# Reshaping a minibinder for a tetratricopeptide repeat protein

Our starting design was an 86-residue minibinder that laid its three helices against a tetratricopeptide repeat protein from Haemophilus influenzae. All structures and outcomes here were computed, so experiments might tell a different story.

Target sequence: MADAQFNLGFMYDGGRGVKQDDFEAVKWFRKAVEQGDAAAQLKLGNMYANGRGVKQDDFEAVKWFRKAAEQGDAAAQFNLGFMYDKGRGVKQDDFEAVKWFRKAAEQGDAKAQLSLGVMYDKGRGVKQDDFEAMKWYRKTAEQGNANAQALLGFAYLLGQ

Starting binder: MSKAGRGFDDPILANLIEDAEKYVEEIKRLKKSDAPDAPKKRKEAIDKLIRTIIAIVALIAIIIEKEKNGDDDDDDDDDDARRRRR

Here is the predicted structure of the unmutated complex.
């Protein structure tokens, strides 16, 4: 039941096999979140954060991101970290941002890996550390294509 | 997040570009400084700029890769096995 409700929401969200419709997407995602579906919680949170099919509301977005993040959804963990980083729907908090970015980054979320690298580079929520920053930037690049990896190698050589 | 429909509008990318611009200006200011520690601080700012450029390139590479897969949500890996599991 929840998988089918999520899939309908997903189809309307992207106009996949149906005409794109944010209101229908929200309707189906709401049904799926009643069943505890983490992917639907993530999607509903995104719709609130962006005001798609609902009035924009960062408090609602954080609430749904947190539910999905606590279920281990890496994209929701990244989004929750981002909300703490920007103080959207929660009080700004670098330690909470790093905590959630790290959870997502350890699951391979590329934007979380990048964001964690930035936190080390700036000493936000962790002790400043150039080597940790570069480590996470490298992990991010490894998820890109071969051209991106070549460009990073070239940029590294220019810094010598 | 509402303007992340294209990768180049990505808010993380925007912040990194702003950081790079700030480091460029700091490097220029330190080049003109007579303070005894200005050469050391300028080298540190150059190192930060290089790392910021590396982060920018890495982020652009993953944004382009996601757009090639038709993903219209910058926080969602929607090709995952979740909706296709059997």
């Amino acid at each position: 039941m929840a998988d089918a409700q999520f899939n309908l929401g997903f189809m309307y969200d992207g106009g996949r096999g149906v005409k794109q419709d944010d209101f229908e997407a929200v309707k189906w995602f709401r049904k799926a979140v009643e069943q505890g579906d983490a992917a639907a919680q993530l999607k509903l949170g995104n719709m609130y954060a962006n005001g798609r099919g609902v009035k924009q509301d960062d408090f609602e977005a954080v609430k749904w991101f947190r539910k999905a993040a606590e279920q281990g959804d890496a994209a929701a963990q990244f989004n929750l970290g981002f909300m703490y980083d920007k103080g959207r729907g929660v009080k700004q908090d670098d330690f909470e941002a790093v905590k959630w970015f790290r959870k997502a980054a350890e699951q391979g979320d590329a934007k979380a890996q990048l964001s964690l690298g930035v936190m080390y580079d700036k000493g936000r929520g962790v002790k400043q550390d150039d080597f940790e920053a570069m480590k996470w930037y490298r992990k991010t690049a490894e998820q890109g294509n071969a051209n991106a990896q070549a460009l990073l190698g070239f940029a590294y050589l220019l810094g010598q | 997040m509402s303007k992340a429909g294209r990768g180049f509008d990505d808010p993380i990318l925007a912040n990194l570009i702003e950081d790079a611009e700030k480091y460029v200006e700091e490097i220029k200011r330190l080049k003109k400084s007579d303070a005894p520690d200005a050469p050391k601080k300028r080298k540190e700012a150059i190192d930060k700029l290089i790392r910021t450029i590396i982060a920018i390139v890495a982020l652009i590479a993953i944004i382009i890769e996601k757009e090639k897969n038709g993903d219209d949500d910058d926080d969602d890996d929607d090709d995952d096995a979740r909706r296709r599991r059997r």

On the binder's first helix, Pro11 and Ile12 rested against target Phe82 and Phe78, respectively. Its second helix presented a largely hydrophobic face to target residues including Leu114, Met134 and Tyr137. An acidic loop and the third helix reached toward the target's N-terminal region.

## 1. S2V/I12H/D19E/D73N

At first look, S2V/I12H/D19E/D73N seemed to hurt predicted binding badly. Binder Ile12 had nestled against target Phe78 and Lys111, and binder Asp19 had paired with target Lys122; the other two positions had no steady partners. The variant could not be placed reliably, so we could neither read new contacts nor blame one substitution. The starting design stayed.

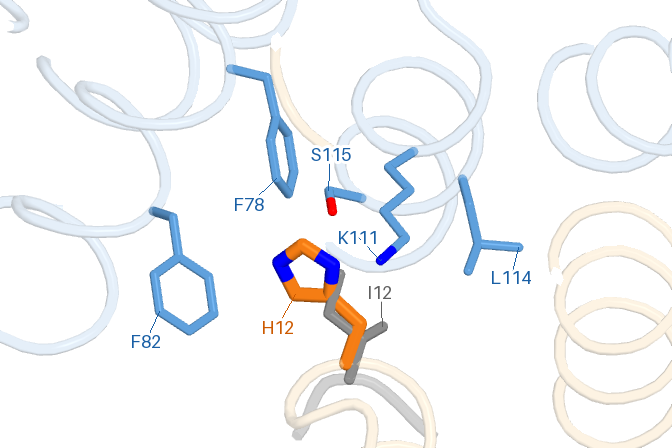
I12H, with the variant overlaid on the earlier pose, showing the old side chain in gray, the new in orange, and target Phe78, Phe82 and Lys111 in blue. Here and below, any dashes link polar atoms that lie close in one sampled model; the text goes by what most predictions agree on, which may be fewer bonds.

## 2. I12F

With I12F alone, predicted binding went down sharply. Again no dependable pose emerged, and the variant was dropped. Phenylalanine is hydrophobic too, so the space beside target Phe78 and Lys111 may have suited a compact, branched side chain better than a ring, which would also fit the histidine variant.

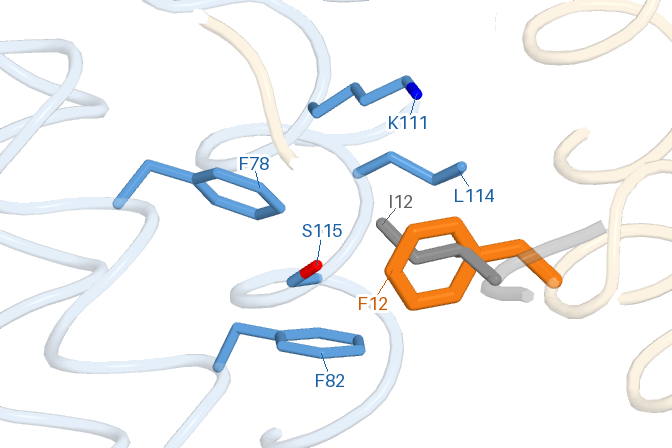
I12F beside target Phe78, Phe82, Lys111 and Leu114.

## 3. D75Y

Relative to the starting design, D75Y made the modelled interaction neither stronger nor weaker. In the binder's loop, Asp75 had touched target Phe78 and hydrogen-bonded to target Asn79. Tyrosine only grazed target Lys43, Asn46 and Asn79, though a shift in pose may have compensated. It was not kept.

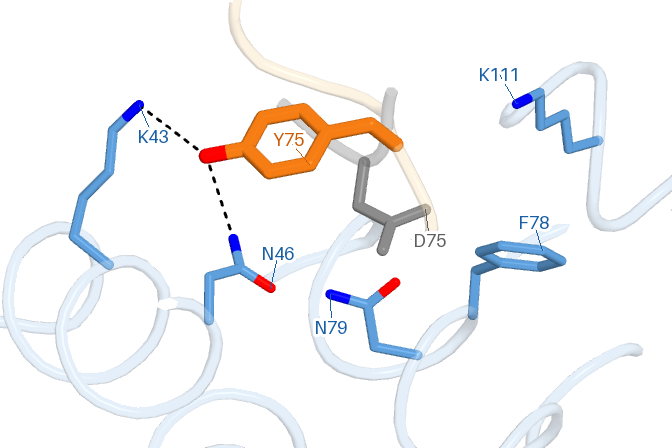
D75Y among target Lys43, Asn46, Phe78 and Asn79.

## 4. D19Q/R83I

The takeaway for D19Q/R83I was that predicted binding deteriorated. Neutral Gln19 on the binder gave up the salt bridge to target Lys122, while third-helix Ile83 found target Phe10, where arginine had had no steady partner. Perhaps the lost charge pair outweighed the new packing, but the substitutions were not tested separately. Neither was kept.

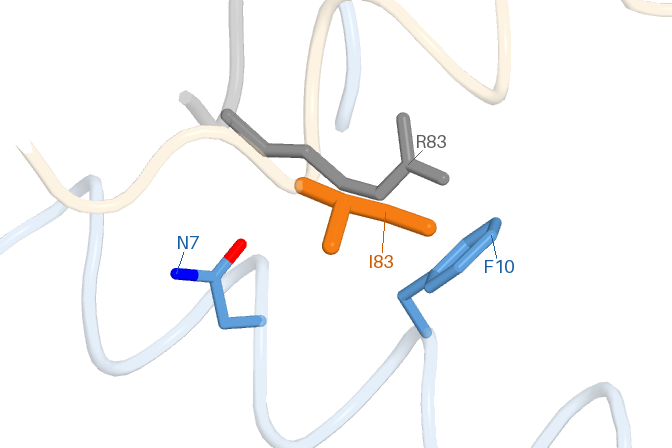
R83I near target Asn7 and Phe10.

## 5. A58L/R85L

A58L/R85L seemed to help binding in the prediction. On the binder's second helix, Ala58 had touched target Thr140 and Ala141; leucine kept those and reached target Leu114 and Tyr137, plausibly filling spare hydrophobic space. On the third helix, Leu85 replaced an unengaged arginine and met target Asn7 and Phe10.

The pose shifted, bringing binder Ile12 against target Phe82, binder Ile62 against target Lys111, and binder Lys48 into a hydrogen bond with the backbone of target Asp121. Either substitution could have contributed, and both went forward in the best design so far.

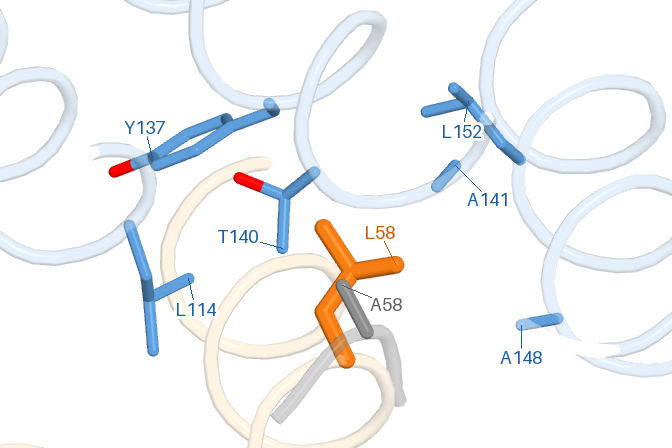
A58L among target Leu114, Tyr137, Thr140 and Ala141.

## 6. M1P/I54W

With M1P/I54W, computed binding went down. Binder Met1 had by now only skimmed target Ala49 and Arg88, and proline made no lasting contact. On the second helix, Trp54 kept isoleucine's contacts with target Met134, Leu152 and Ala155 but traded target Tyr137 for Tyr156 as the pose moved. The large ring may have fitted poorly, although proline could have contributed. Both were set aside.

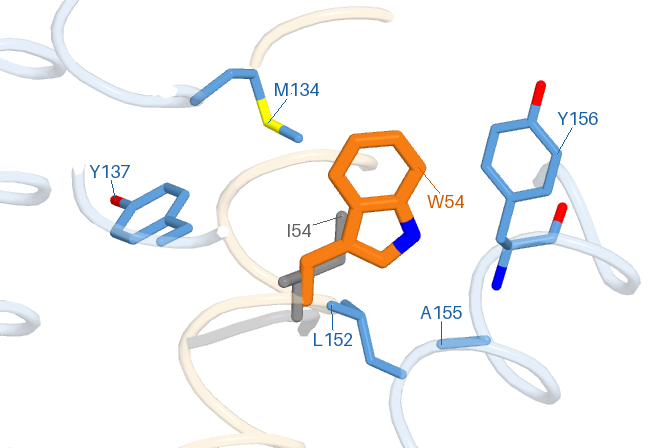
I54W with target Met134, Tyr137, Leu152, Ala155 and Tyr156.

## 7. R84Y

Relative to the best design so far, R84Y left the predicted interaction about as strong. Binder Arg84, on the third helix, had formed salt bridges with target Asp3 and Asp37; tyrosine leaned on target Phe10 instead. Aromatic packing may have offset the lost charge pairs, or those pairs were worth little. Arginine stayed.

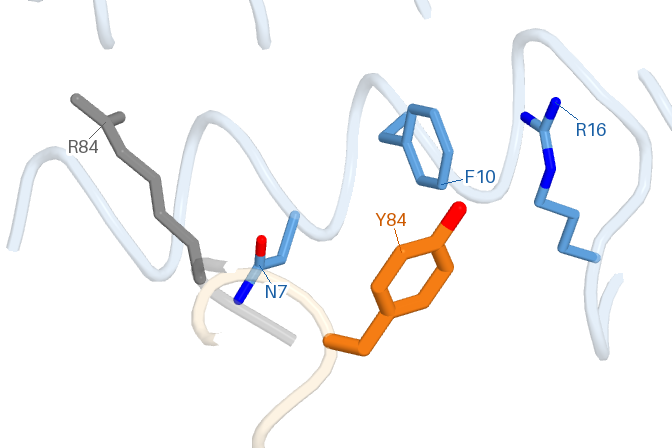
R84Y near target Asn7, Phe10 and Arg16, with the old binder overlaid on the new pose.

## 8. M1S

M1S seemed neutral for predicted binding. The binder's N-terminal methionine had merely brushed target Ala49 and Arg88, and the smaller, polar serine had no steady partner. There was probably little to lose here, and the substitution was not retained.

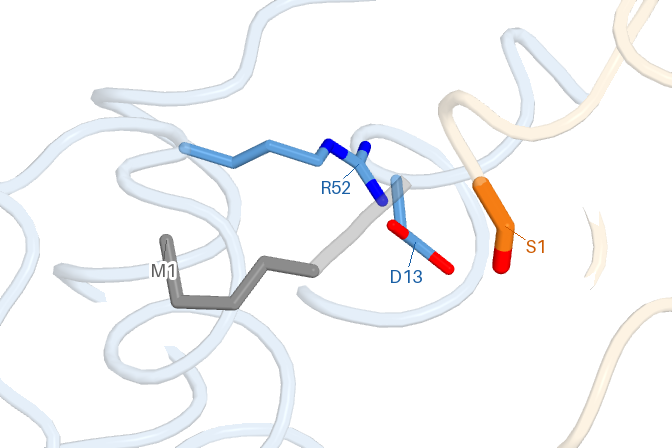
M1S with target Asp13 and Arg52, the old binder superimposed on the new pose.

## 9. D19E/K48R/L58A/R84Y

With D19E/K48R/L58A/R84Y, expected binding fell a long way. Binder Glu19 preserved the salt bridge to target Lys122. But binder Arg48 lost lysine's hydrogen bond to target Asp121, binder Ala58 fell short of target Leu114 and Tyr137, and binder Tyr84 surrendered arginine's salt bridges without finding a partner.

In the shifted pose, the second helix gained some contacts, while binder Pro11 and Ile12 left target Phe82. Removing the leucine plausibly mattered, but its share could not be separated. The variant was discarded.

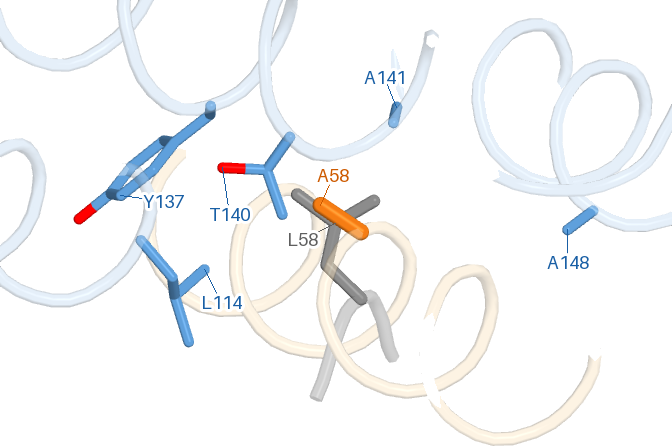
L58A among target Leu114, Tyr137, Thr140 and Ala141.

## 10. L16W/R84E

The takeaway for L16W/R84E was that modelled binding deteriorated severely. First-helix Leu16 had rested on target Val118, and binder Arg84 had paired with target Asp3 and Asp37. Tryptophan might have crowded the first site, and glutamate might have been repelled at the second. With no trustworthy pose, both ideas remained guesses, and neither substitution went forward.

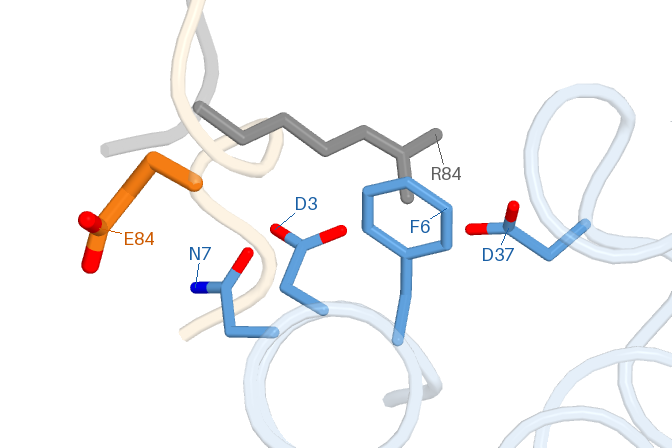
R84E near target Asp3, Phe6 and Asp37, with the variant overlaid on the earlier pose.

## 11. E65S

Against the best design so far, E65S made the computed interaction neither stronger nor weaker. Second-helix Glu65 had only glanced off target Asn145, and the shorter serine made no consistent contact, suggesting a peripheral position. Glutamate stayed.

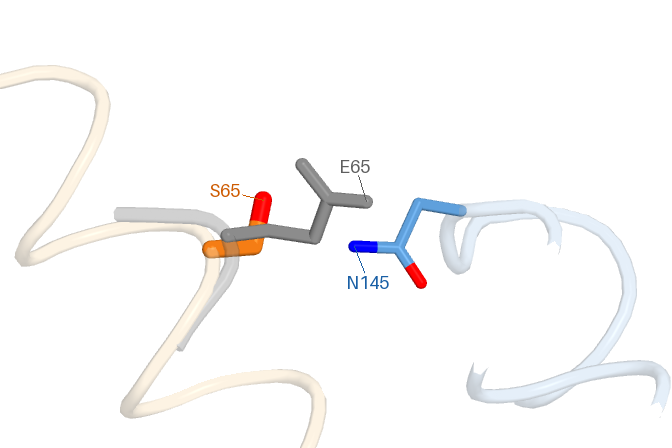
E65S beside target Asn145.

## 12. R51K

R51K seemed to hurt predicted binding greatly. Second-helix Arg51 had formed salt bridges with target Asp121 and Asp130 while lying against target Met134. Lysine still touched target Asp121 but bridged only to Asp130. Binder Lys48 also lost its hydrogen bond and binder Ile54 left target Met134, although binder Leu58 gained target Leu152.

Why such a cost when the charge was unchanged? Arginine's broad, flat guanidinium group could probably span both carboxylates in a way lysine's single amino group could not. Arginine was retained.

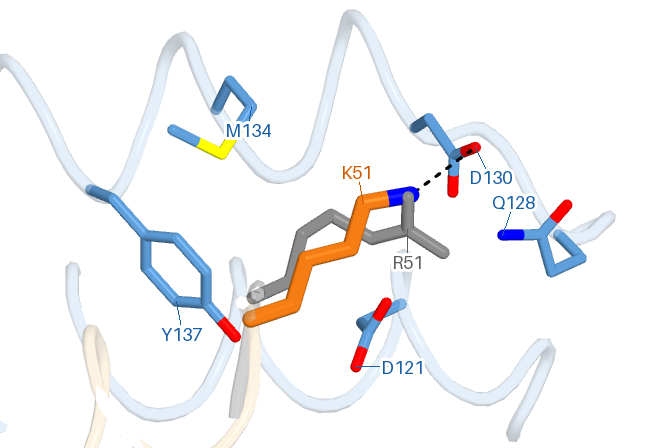
R51K with target Asp121, Asp130, Met134 and Tyr137.

## 13. P11E

With P11E, predicted binding went up. On the first helix, glutamate kept proline's contact with target Phe82 and added a salt bridge to target Arg88. The pose adjusted, and binder Phe8 settled against target Ala49, Phe65 and Asn79. In exchange, binder Asp10, Lys48 and Ile54 lost their respective contacts with target Lys111, Asp121 and Ala155.

The new charge pair and aromatic packing probably outweighed those losses, and removing proline may have freed the backbone. This variant became the best design so far.

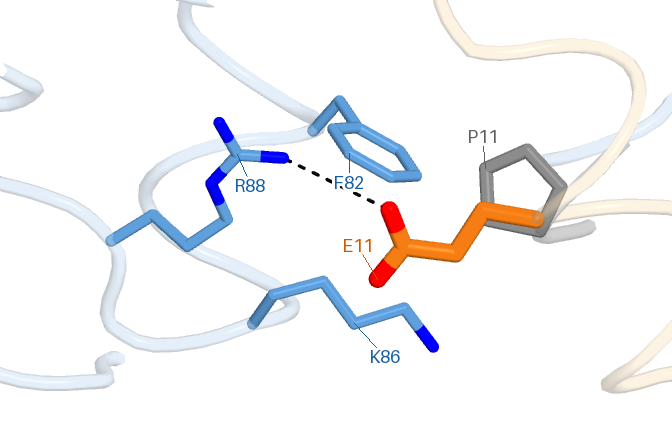
P11E beside target Phe82, Lys86 and Arg88.

## 14. E65Q/D74Q/D79A/R83K

The takeaway for E65Q/D74Q/D79A/R83K was that predicted binding held steady. Binder Gln65 kept the hydrogen bond that glutamate had by now made with target Asn145. Binder Gln74 lost aspartate's salt bridge to target Lys111, while the third-helix substitutions shed only faint contacts. Nearby loop residues may have compensated: binder Asp76 met target Lys111, and binder Asp77 engaged target Leu42 and Asn46. None of the substitutions was kept.

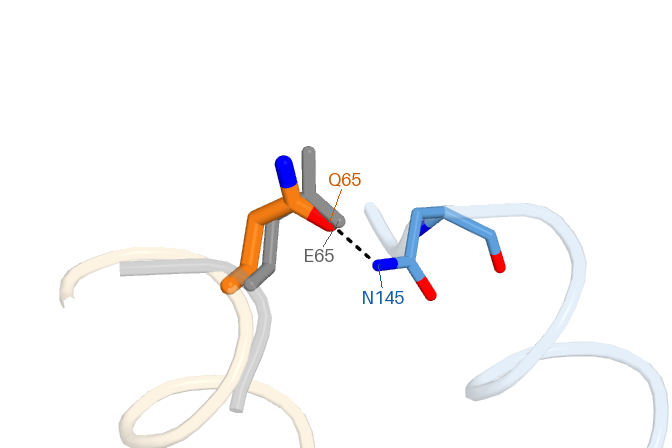
E65Q beside target Asn145.

## 15. D9S/N15D/D47G/D76G

Relative to the best design so far, D9S/N15D/D47G/D76G made the predicted interaction stronger. On the first helix, Asp15 turned asparagine's faint contact with target Lys86 into a salt bridge. Binder Ser9 and loop Gly76 gave up salt bridges to target Lys111 and Lys43, respectively, while binder position 47 had no steady partner before or after.

Elsewhere, binder Leu16 and Ile54 regained target Val118 and Ala155, and the backbone of binder Asp73 hydrogen-bonded to target Lys111. The new charge pair or a more flexible loop may have helped, but no substitution was isolated. All four were kept.

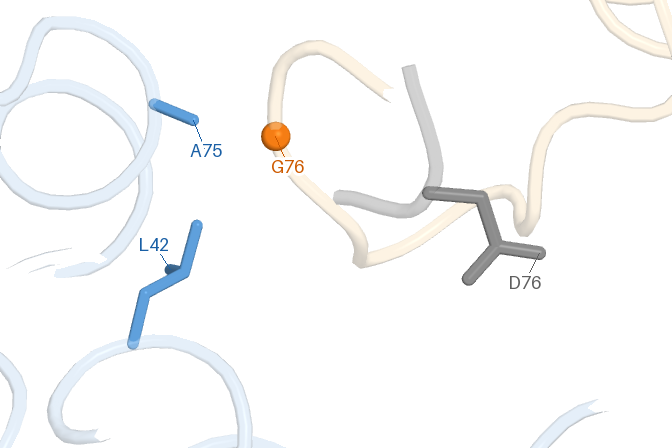
D76G near target Leu42 and Ala75, with the old binder overlaid on the new pose.

## The final design and what the target wanted

That last variant was the best overall, predicted to bind far better than the start. It carried D9S/P11E/N15D/D47G/A58L/D76G/R85L.

Final binder: MSKAGRGFSDEILADLIEDAEKYVEEIKRLKKSDAPDAPKKRKEAIGKLIRTIIAIVLLIAIIIEKEKNGDDDDDGDDDDARRRLR

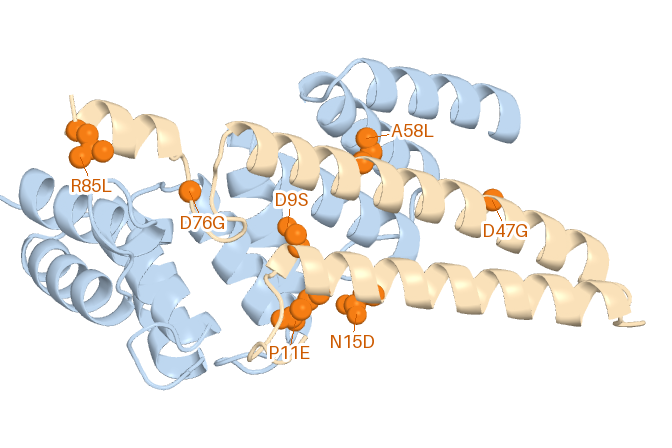
The whole final complex, with the target pale blue, the binder pale orange and side chains that differ from the start as orange spheres.

On the binder's second helix, the predictions favored arginine at 51, spanning target Asp121 and Asp130, followed by aliphatic side chains: Ile54 against target Met134 and Tyr137, and Leu58 reaching target Leu114. On the first helix, they favored Phe8 and Ile12 around target Phe82, with acidic residues at 11, 15 and 19 facing target Arg88, Lys86 and Lys122. Single substitutions supported the choices at binder positions 11, 12 and 51; the others rested on contacts or combined changes. Binder positions 1, 65 and 75 tolerated the single substitutions tried.

The predictions argued against a ring at binder position 12 and lysine at 51. Less certainly, they disfavored tryptophan at 16 or 54, a neutral residue at 19, alanine at 58 and an acid at 84. Overall, they favored hydrophobic side chains sized to their sites, bordered by charged groups shaped to reach their partners.